Engineer: The target is probable molybdenum cofactor guanylyltransferase, a bacterial protein, and the binder is a nanobody. Here are the two chains, each numbered straight along from its first residue.
Target: MESISVFILIGGRNKRFGSAKWGAKINTHTVIERILRTCVIFDKIFLIGKKQPNDLIHLPFLKDMLEINAPINGLYTALEKTTTDWILLLSCDLPLISKDILLELMNNIHKSKNIIIPKVNGRLQPTCALYNRKLKNYCFKQIKNQELSLTKFVMNHDSHYIDFSIQSETFLNMNTKNDLRAAKKILSSKMSSK
Starting nanobody: QVQLQESGGGLVQAGGSLRLSCAGSGRTNEYLLQAWFRQAPGKEREFVSSIFVNKNQTVYRDSVKGRFTIARDNAANAVYLQMNSLKPEDTAVYYCAAKEETDDFPYWGQGTQVTVSS

Structure prediction before any mutation:
């Protein structure tokens, strides 16, 4: 079984949302609580951001290593700090991500690729993807060349894509209060179907 | 019902050591995290250390790193705080706490007094 460390991105100003997304409640759990429960299957769990929130002082935290405001800083930080060959980069913007999705990504590690990434309705999900630590120097080089797109990074390297369009609700991207209401509705329908 | 019971507090001279224990009853193996907090008179409760229940990943307040060690004994359903090189500023009531899926830390013990004399 491959050892994997997960790095959860908690940064961003969230001005359109009005508060920190990681602290938003979906029913009885905050987003960060839901993601942490999903991630207990991994060997190590870290939060990455610009500054550790006081409410999360009890959780492992890494400060973004570079002076840039983009998720690729989090990827670089993860690749630099990891003690495992593979890492999961995961955003708090995906509050409904499930263990089944993460396990399917892990089951594909034995491909001759350095990135394992979901594709949902034609869109790559670079903040819910596995990256090999070998990519560290390539990641740093892209940042030094002022190309800050994670999608471009994924496209510039040999990546294994997994189509998760059937599970598109699991990849709900939460950016607004309406998205939060959508997340609650999706969870209610899943509890009803059980 | 979850109940947490601290023990091991006491009076010690600066530079000394104490080992706190937190015995749990009920469904403590379902927790995400267990933690130690402390509160000095007239001050707000502050985080000291935490441990994930199902792995050995730990977090420490900066002022206690290298001096305090948190550990969990799954067979005993207990968490410990080994406190070495104690300083007068470590004087406080120490609380054991646990976190499930909801709220920050809904379960707390009653506390154990640690007093470090100069």
């Amino acid at each position: 079984m491959e050892s994997i460390s997960v790095f959860i991105l908690i940064g961003g100003r969230n001005k359109r949302f009005g508060s920190a997304k990681w602290g938003a409640k979906i029913n009885t759990h905050t987003v960060i609580e839901r993601i942490l429960r999903t991630c207990v299957i991994f060997d190590k769990i870290f939060l990455i951001g610009k500054k550790q929130p006081n409410d999360l002082i009890h959780l492992p935290f890494l400060k973004d290593m570079l002076e840039i405001n983009a998720p690729i800083n989090g990827l670089y930080t993860a690749l630099e700090k990891t003690t495992t060959d593979w890492i999961l980069l995961l955003s708090c913007d995906l509050p409904l991500i499930s263990k089944d999705i993460l396990l399917e990504l892990m089951n594909n590690i034995h491909k001759s690729k350095n990135i394992i990434i979901p594709k949902v309705n034609g869109r790559l999900q670079p903040t819910c993807a596995l990256y090999n630590r070998k990519l560290k120097n390539y990641c740093f080089k892209q940042i030094k060349n002022q190309e800050l797109s994670l999608t471009k990074f994924v496209m510039n390297h040999d990546s294994h894509y997994i189509d998760f369009s059937i599970q598109s609700e699991t990849f709900l991207n939460m950016n607004t209060k309406n998205d939060l209401r959508a997340a609650k509705k999706i969870l209610s329908s899943k509890m009803s179907s059980k | 019902q979850v109940q947490l019971q601290e023990s091991g507090g006491g009076l010690v001279q600066a530079g000394g050591s104490l080992r706190l224990s937190c015995a749990g009853s009920g469904r403590t193996n379902e927790y995400l995290l267990q933690a130690w907090f402390r509160q000095a008179p007239g001050k707000e409760r502050e985080f000291v250390s935490s441990i994930f229940v199902n792995k050995n990943q730990t977090v420490y307040r900066d002022s206690v790193k290298g001096r305090f060690t948190i550990a969990r004994d799954n067979a005993a359903n207990a968490v410990y705080l080994q406190m070495n090189s104690l300083k007068p500023e470590d004087t406080a009531v120490y609380y054991c706490a646990a976190k499930e899926e909801t709220d920050d830390f809904p379960y707390w013990g009653q506390g154990t007094q640690v007093t470090v004399s100069s």
How does the starting design sit?

Analyst: Mostly through CDR2, against a target stretch running from V40 to I45 and a loop around H58 to P60. In CDR2, the side chains of S50, K55 and Q57 hydrogen-bond the target backbone at H58, V40 and I45, while F52 and V59 add nonpolar contact. Framework F47 rests on I57 and H58. CDR3 reaches H29, R37 and H58 through E101, T102 and F105. Every structure and every change in binding discussed here is a computed prediction, not a measurement.

Engineer: The first variant carries three substitutions: L33F in CDR1, with K55R and V59L in CDR2. What happens?

Analyst: A large predicted loss, so the template stays as it is. L33 only grazes target H58 and L59, K55 bonds the V40 backbone, and V59 lies against H58, L59 and P60. With all three changed, the model finds no dependable placement for the binder, so the contacts can't say which substitution is responsible.

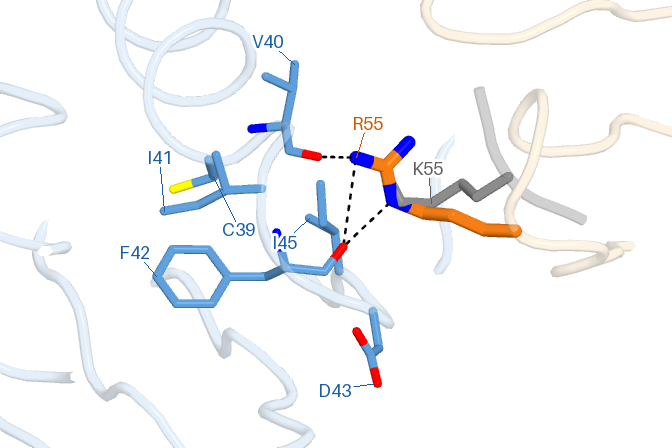
Close-up of K55R, with the old side chain in gray, the new one in orange and target residues, including V40, F42 and I45, in blue. Throughout, dashed lines are the polar contacts of just the one model drawn; the description keeps to bonds found in a majority of the models.

Engineer: Next, K55I alone, at the CDR2 position that bonds the V40 backbone.

Analyst: It is expected to leave affinity about where it was, and the template is kept. I55 gives up K55's hydrogen bond but lies against target V40 and I45. A plausible reading is that nonpolar contact with these two nonpolar residues roughly pays for the lost bond.

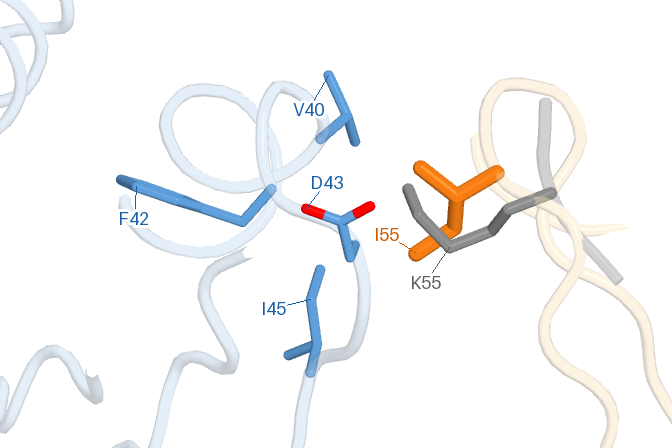
Close-up of K55I beside target V40, F42, D43 and I45.

Engineer: And Q57I, also in CDR2?

Analyst: This is a far poorer predicted binder, and the template stands. Q57 touches target K44, I45 and P60 and its side chain hydrogen-bonds the I45 backbone. I57 keeps all three neighbors but can't make that bond. The lost bond probably matters, since isoleucine has no polar group to replace it.

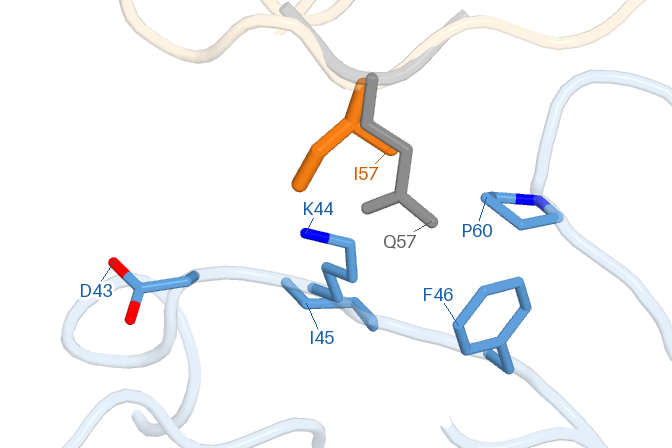
Close-up of Q57I with target K44, I45 and P60 among the residues drawn.

Engineer: Moving to CDR3: K99Y, where the lysine has only slight contact with target E33 and H58.

Analyst: A predicted gain, and K99Y joins the template. Y99 now rests on H58, and L33 and S50 also settle against that histidine, although V59 and F105 let go of it. The likely benefit is an aromatic ring beside the histidine's own ring.

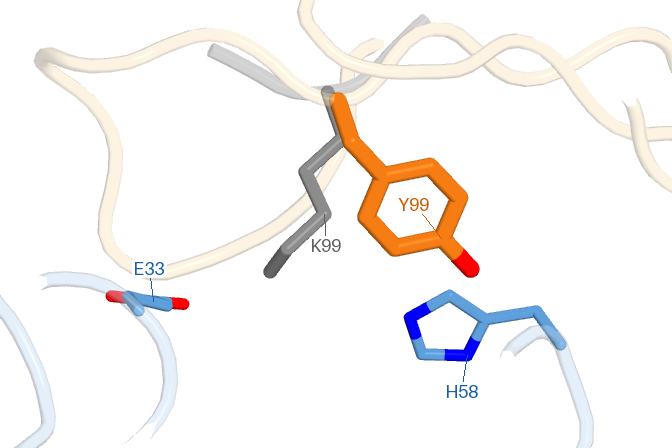
Close-up of K99Y with target E33 and H58.

Engineer: Now L32E in CDR1, together with T102N and D103G in CDR3.

Analyst: The trio is expected to reduce affinity, so it is not carried forward. L32 had lain against target L36, T102's backbone had hydrogen-bonded H29, and D103 had skirted H29 and E33. None of the three replacements holds a steady contact, and neighboring D104 loses its salt bridge to target K25. A charged glutamate probably suits nonpolar L36 poorly, but the three effects can't be separated.

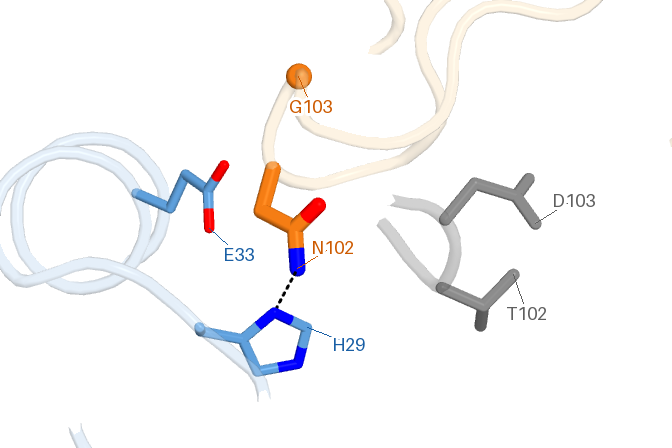
Close-up of T102N and D103G near target H29 and E33, with the old binder laid onto the new pose.

Engineer: Back to CDR2, with N56G and Q57I together.

Analyst: The predicted loss is large, and the template is unchanged. N56 has only a light touch on target K44, whereas Q57 has its contacts with K44, I45 and P60 and its bond to the I45 backbone. The pair leaves no trustworthy pose to examine. Q57I alone also lost heavily, so it may account for much of this; the share due to N56G is unknown.

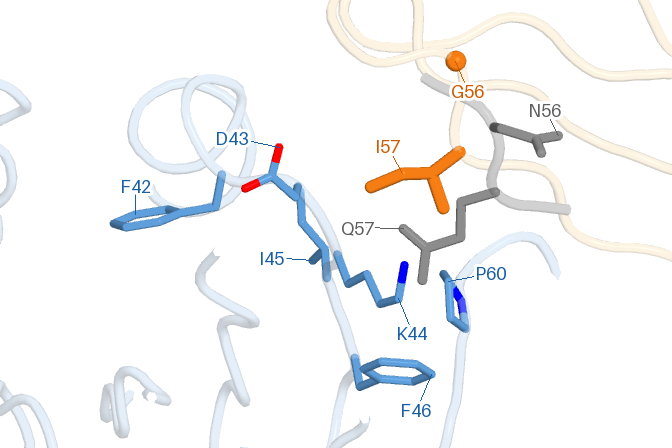
Close-up of N56G and Q57I, with target K44, I45 and P60 among the residues drawn.

Engineer: In CDR3, what about D103H with D104F?

Analyst: The pair is a better predicted binder and becomes part of the template. H103 rests on target H29, where D103 had little contact. F104 trades D104's salt bridge to K25 for contact with E33, L36 and L59, while L32 loses its hold on L36. Phenylalanine plausibly suits the nonpolar L36 and L59, but the two substitutions were not tested apart.

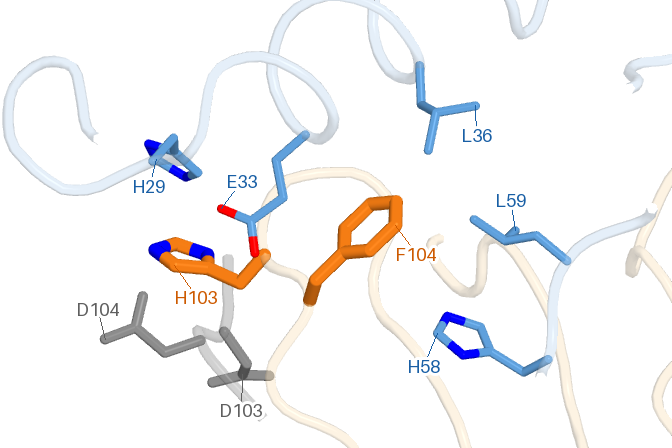
Close-up of D103H and D104F around target H29, E33, L36, H58 and L59, with the old binder laid onto the new pose.

Engineer: Next come L33E in CDR1, K55R in CDR2 and T102N in CDR3.

Analyst: Affinity is expected to fall sharply, and the template remains. L33 had lain on target H58, K55 had bonded the backbone of V40 and F42 while touching D43, and T102's backbone had bonded H29. The model can't settle on a pose for the new combination, so no single substitution can be blamed.

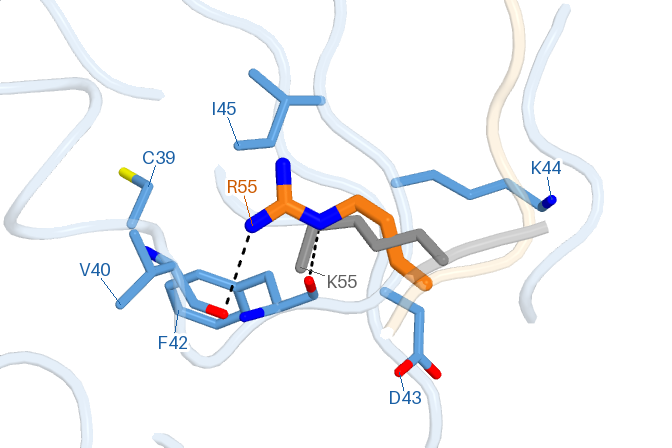
Close-up of K55R with target V40, F42, D43 and K44 among the residues drawn.

Engineer: K55Q by itself?

Analyst: A poorer predicted binder, so K55 stays. The contacts don't explain it: Q55 keeps the side-chain bonds to the V40 and F42 backbone and the touch on D43, then adds contact with I45 and a hydrogen bond from its own backbone to target K44.

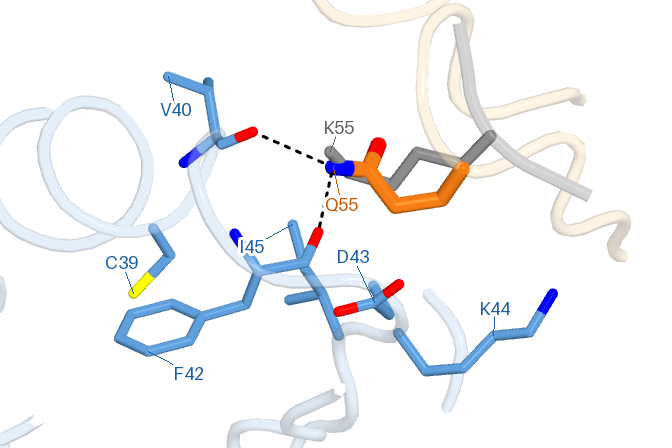
Close-up of K55Q with target V40, F42, D43, K44 and I45 among the residues drawn.

Engineer: And K55Q again, now with F52M in CDR2 and E101I in CDR3?

Analyst: Together they give a predicted gain, and all three enter the template. Q55 makes much the same contacts as before. M52 keeps F52's contact with target I45 and P60 and adds L59; I101 keeps E101's contact with V40 and adds R37. Because K55Q alone lost, the gain presumably depends on its partners, perhaps through nonpolar isoleucine beside V40, though neither partner was isolated.

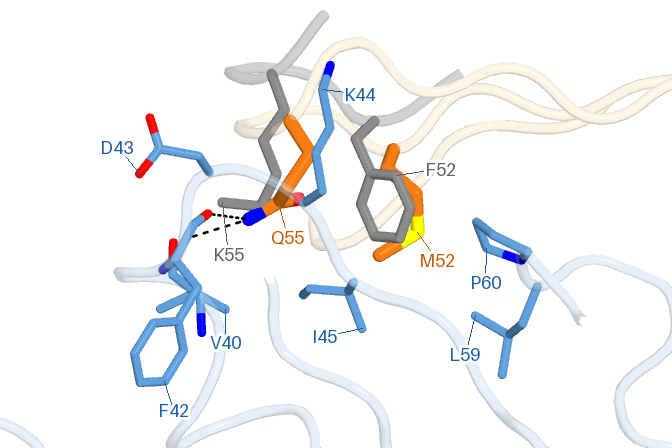
Close-up of F52M and K55Q with target V40, D43, I45, L59 and P60 among the residues drawn.

Engineer: Now Q55G with Q57T, both in CDR2.

Analyst: Binding is predicted to weaken, and the template holds. G55 retains only a backbone-to-backbone hydrogen bond with target D43, losing Q55's side-chain bonds to V40 and F42. T57 touches F46 and P60 but drops Q57's bond to the I45 backbone. Losing both polar side chains probably hurts, even though N54 picks up bonds to V40 and F42.

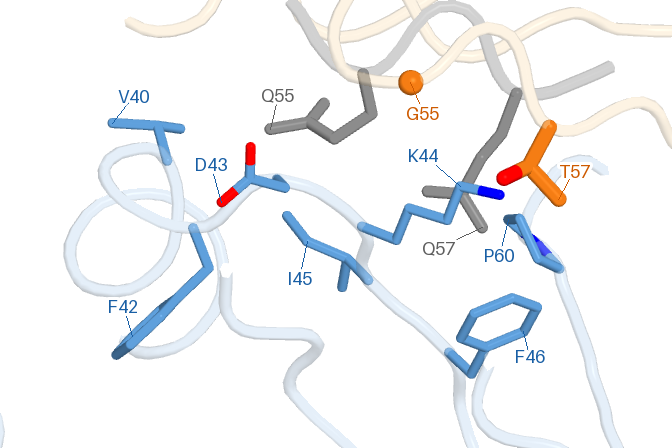
Close-up of Q55G and Q57T with target V40, F42, D43, I45 and P60 among the residues drawn.

Engineer: N54K, one position earlier in CDR2?

Analyst: No real change is predicted, so the template is kept. N54 only skims target V40, while K54 hydrogen-bonds its backbone. That new bond may be offset elsewhere, as L33 loses its contact with L59.

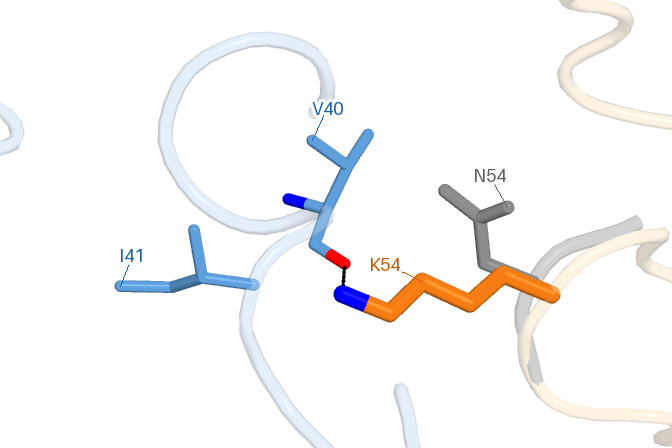
Close-up of N54K with target V40 and I41.

Engineer: What does S50R do, at the start of CDR2?

Analyst: It is a far poorer predicted binder, and S50 remains. The serine touches target H58 and hydrogen-bonds its backbone. With R50 the pose is no longer reliable; a likely reason is that a large, charged side chain doesn't fit where a small one sat.

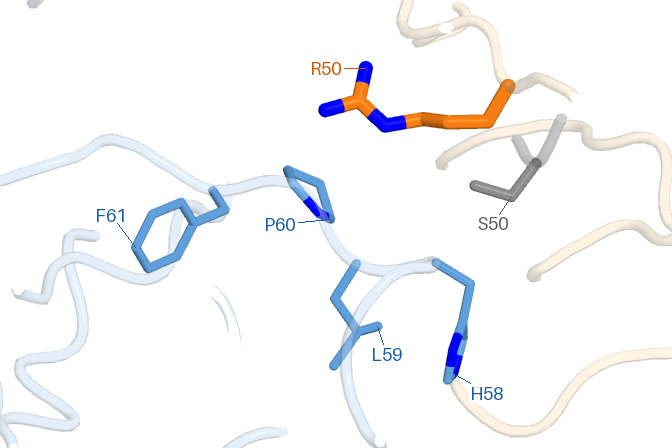
Close-up of S50R with target H58, L59, P60 and F61.

Engineer: L32G in CDR1 with I101R in CDR3?

Analyst: A large loss is predicted, leaving the template alone. G32 has no side chain to replace L32's contact with target L36. R101 gives up I101's firm contact with R37 and V40 for a loose approach to H29, E33 and R37. Putting a positive charge near R37 is probably unfavorable, but the two changes came together.

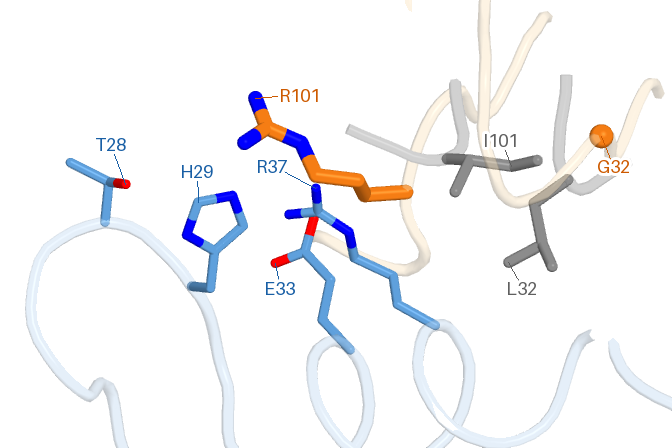
Close-up of L32G and I101R near target T28, H29, E33 and R37, with the old binder laid onto the new pose.

Engineer: M52L, within CDR2?

Analyst: It is predicted to bind about as well as the template, which stays. L52 keeps target I45 and P60 but loses L59, which V59 then picks up. Both side chains are nonpolar and similar in size, which fits the flat result.

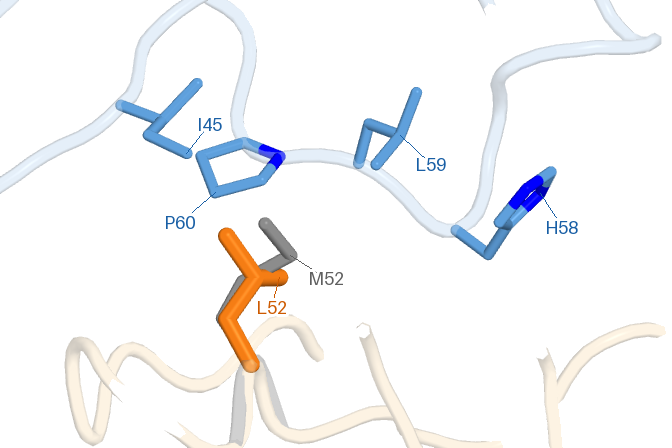
Close-up of M52L with target I45, H58, L59 and P60.

Engineer: Four at once: L32Y in CDR1, Q55Y in CDR2, and T102W and F104N in CDR3.

Analyst: Affinity is expected to drop steeply, and none is adopted. Y32 and W102 make only marginal contact. Y55 keeps the V40 bond but loses those to F42 and K44, and N104 gives up F104's contact with target E33 and L36. Polar asparagine is probably a poor stand-in beside L36, though the loss can't be divided among the four.

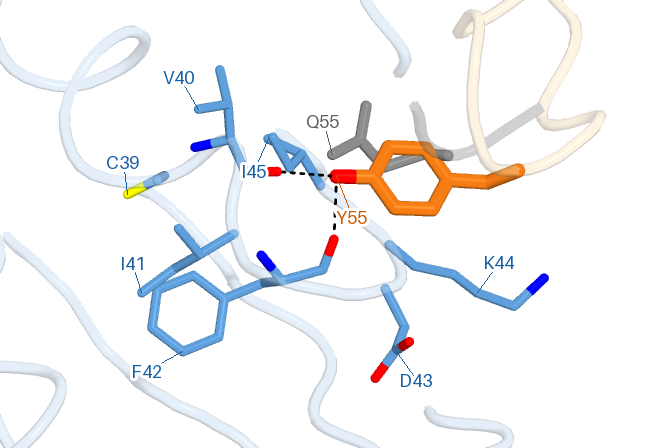
Close-up of Q55Y with target V40, F42, D43, K44 and I45 among the residues drawn.

Engineer: Another four: E30S and L32F in CDR1, N54K in CDR2 and P106V in CDR3.

Analyst: This variant is a better predicted binder and becomes the template. K54 hydrogen-bonds the backbone of target V40 and I41, and F104 gains R37. F32, however, swaps L32's contact with L36 for a faint one with L59, and positions 30 and 106 touch nothing steadily before or after. N54K alone was neutral, so the contacts don't show where the gain comes from.

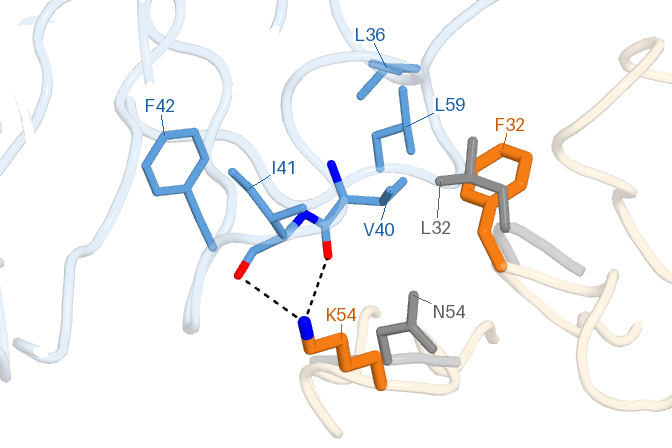
Close-up of L32F and N54K with target L36, V40, I41, F42 and L59.

Engineer: And S50T in CDR2 with T102I in CDR3?

Analyst: Predicted affinity is essentially unchanged, so the template is retained. T50 preserves the hydrogen bond to the H58 backbone, as expected of another small hydroxyl side chain, and residue 102 still bonds target R37 through its own backbone. F32 gains L36, V40 and I45, while L33 loses H58 and K54 loses V40.

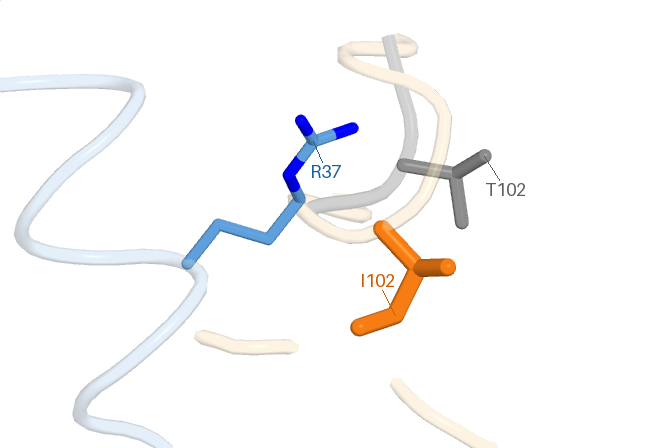
Close-up of T102I with target R37.

Engineer: Which design is best overall?

Analyst: The template that took in E30S, L32F, N54K and P106V. It is predicted to bind far better than the starting design, with a confident modelled interface.
Best design: QVQLQESGGGLVQAGGSLRLSCAGSGRTNSYFLQAWFRQAPGKEREFVSSIMVKQNQTVYRDSVKGRFTIARDNAANAVYLQMNSLKPEDTAVYYCAAYEITHFFVYWGQGTQVTVSS

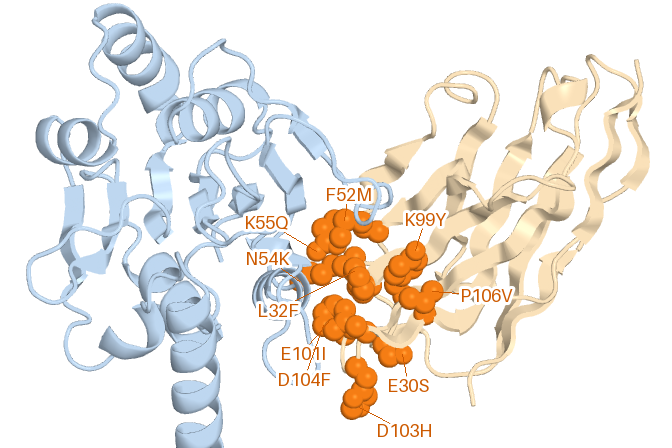
The whole final complex, with the target in pale blue, the binder in pale orange and the side chains that differ from the start as orange spheres.

Engineer: So what does this target want from a binder?

Analyst: The predictions favor a CDR2 that hydrogen-bonds the target backbone from V40 to I45 and at H58. Position 57 wants glutamine: isoleucine keeps the contacts but loses the bond, and scores of neither kind of replacement recover it. Position 50 wants a small hydroxyl side chain, not arginine. Position 52 accepts nonpolar methionine or leucine against I45 and P60. Position 55 is less clear: lysine and isoleucine come out level, glutamine loses alone but sits in the best design, and arginine, glycine and tyrosine appear only in losing combinations.

In CDR3, the predictions favor tyrosine at 99 against H58, and, less certainly because the edits came in groups, isoleucine at 101 by V40 and phenylalanine at 104 by E33 and R37. Arginine at 101 and asparagine at 104 are best avoided, with the same caution. In CDR1, leucine at 33 touches H58, and its replacements by phenylalanine or glutamate occur only in failed groups. At 32, glutamate and glycine also fall in losing groups, while phenylalanine arrives in a winning one.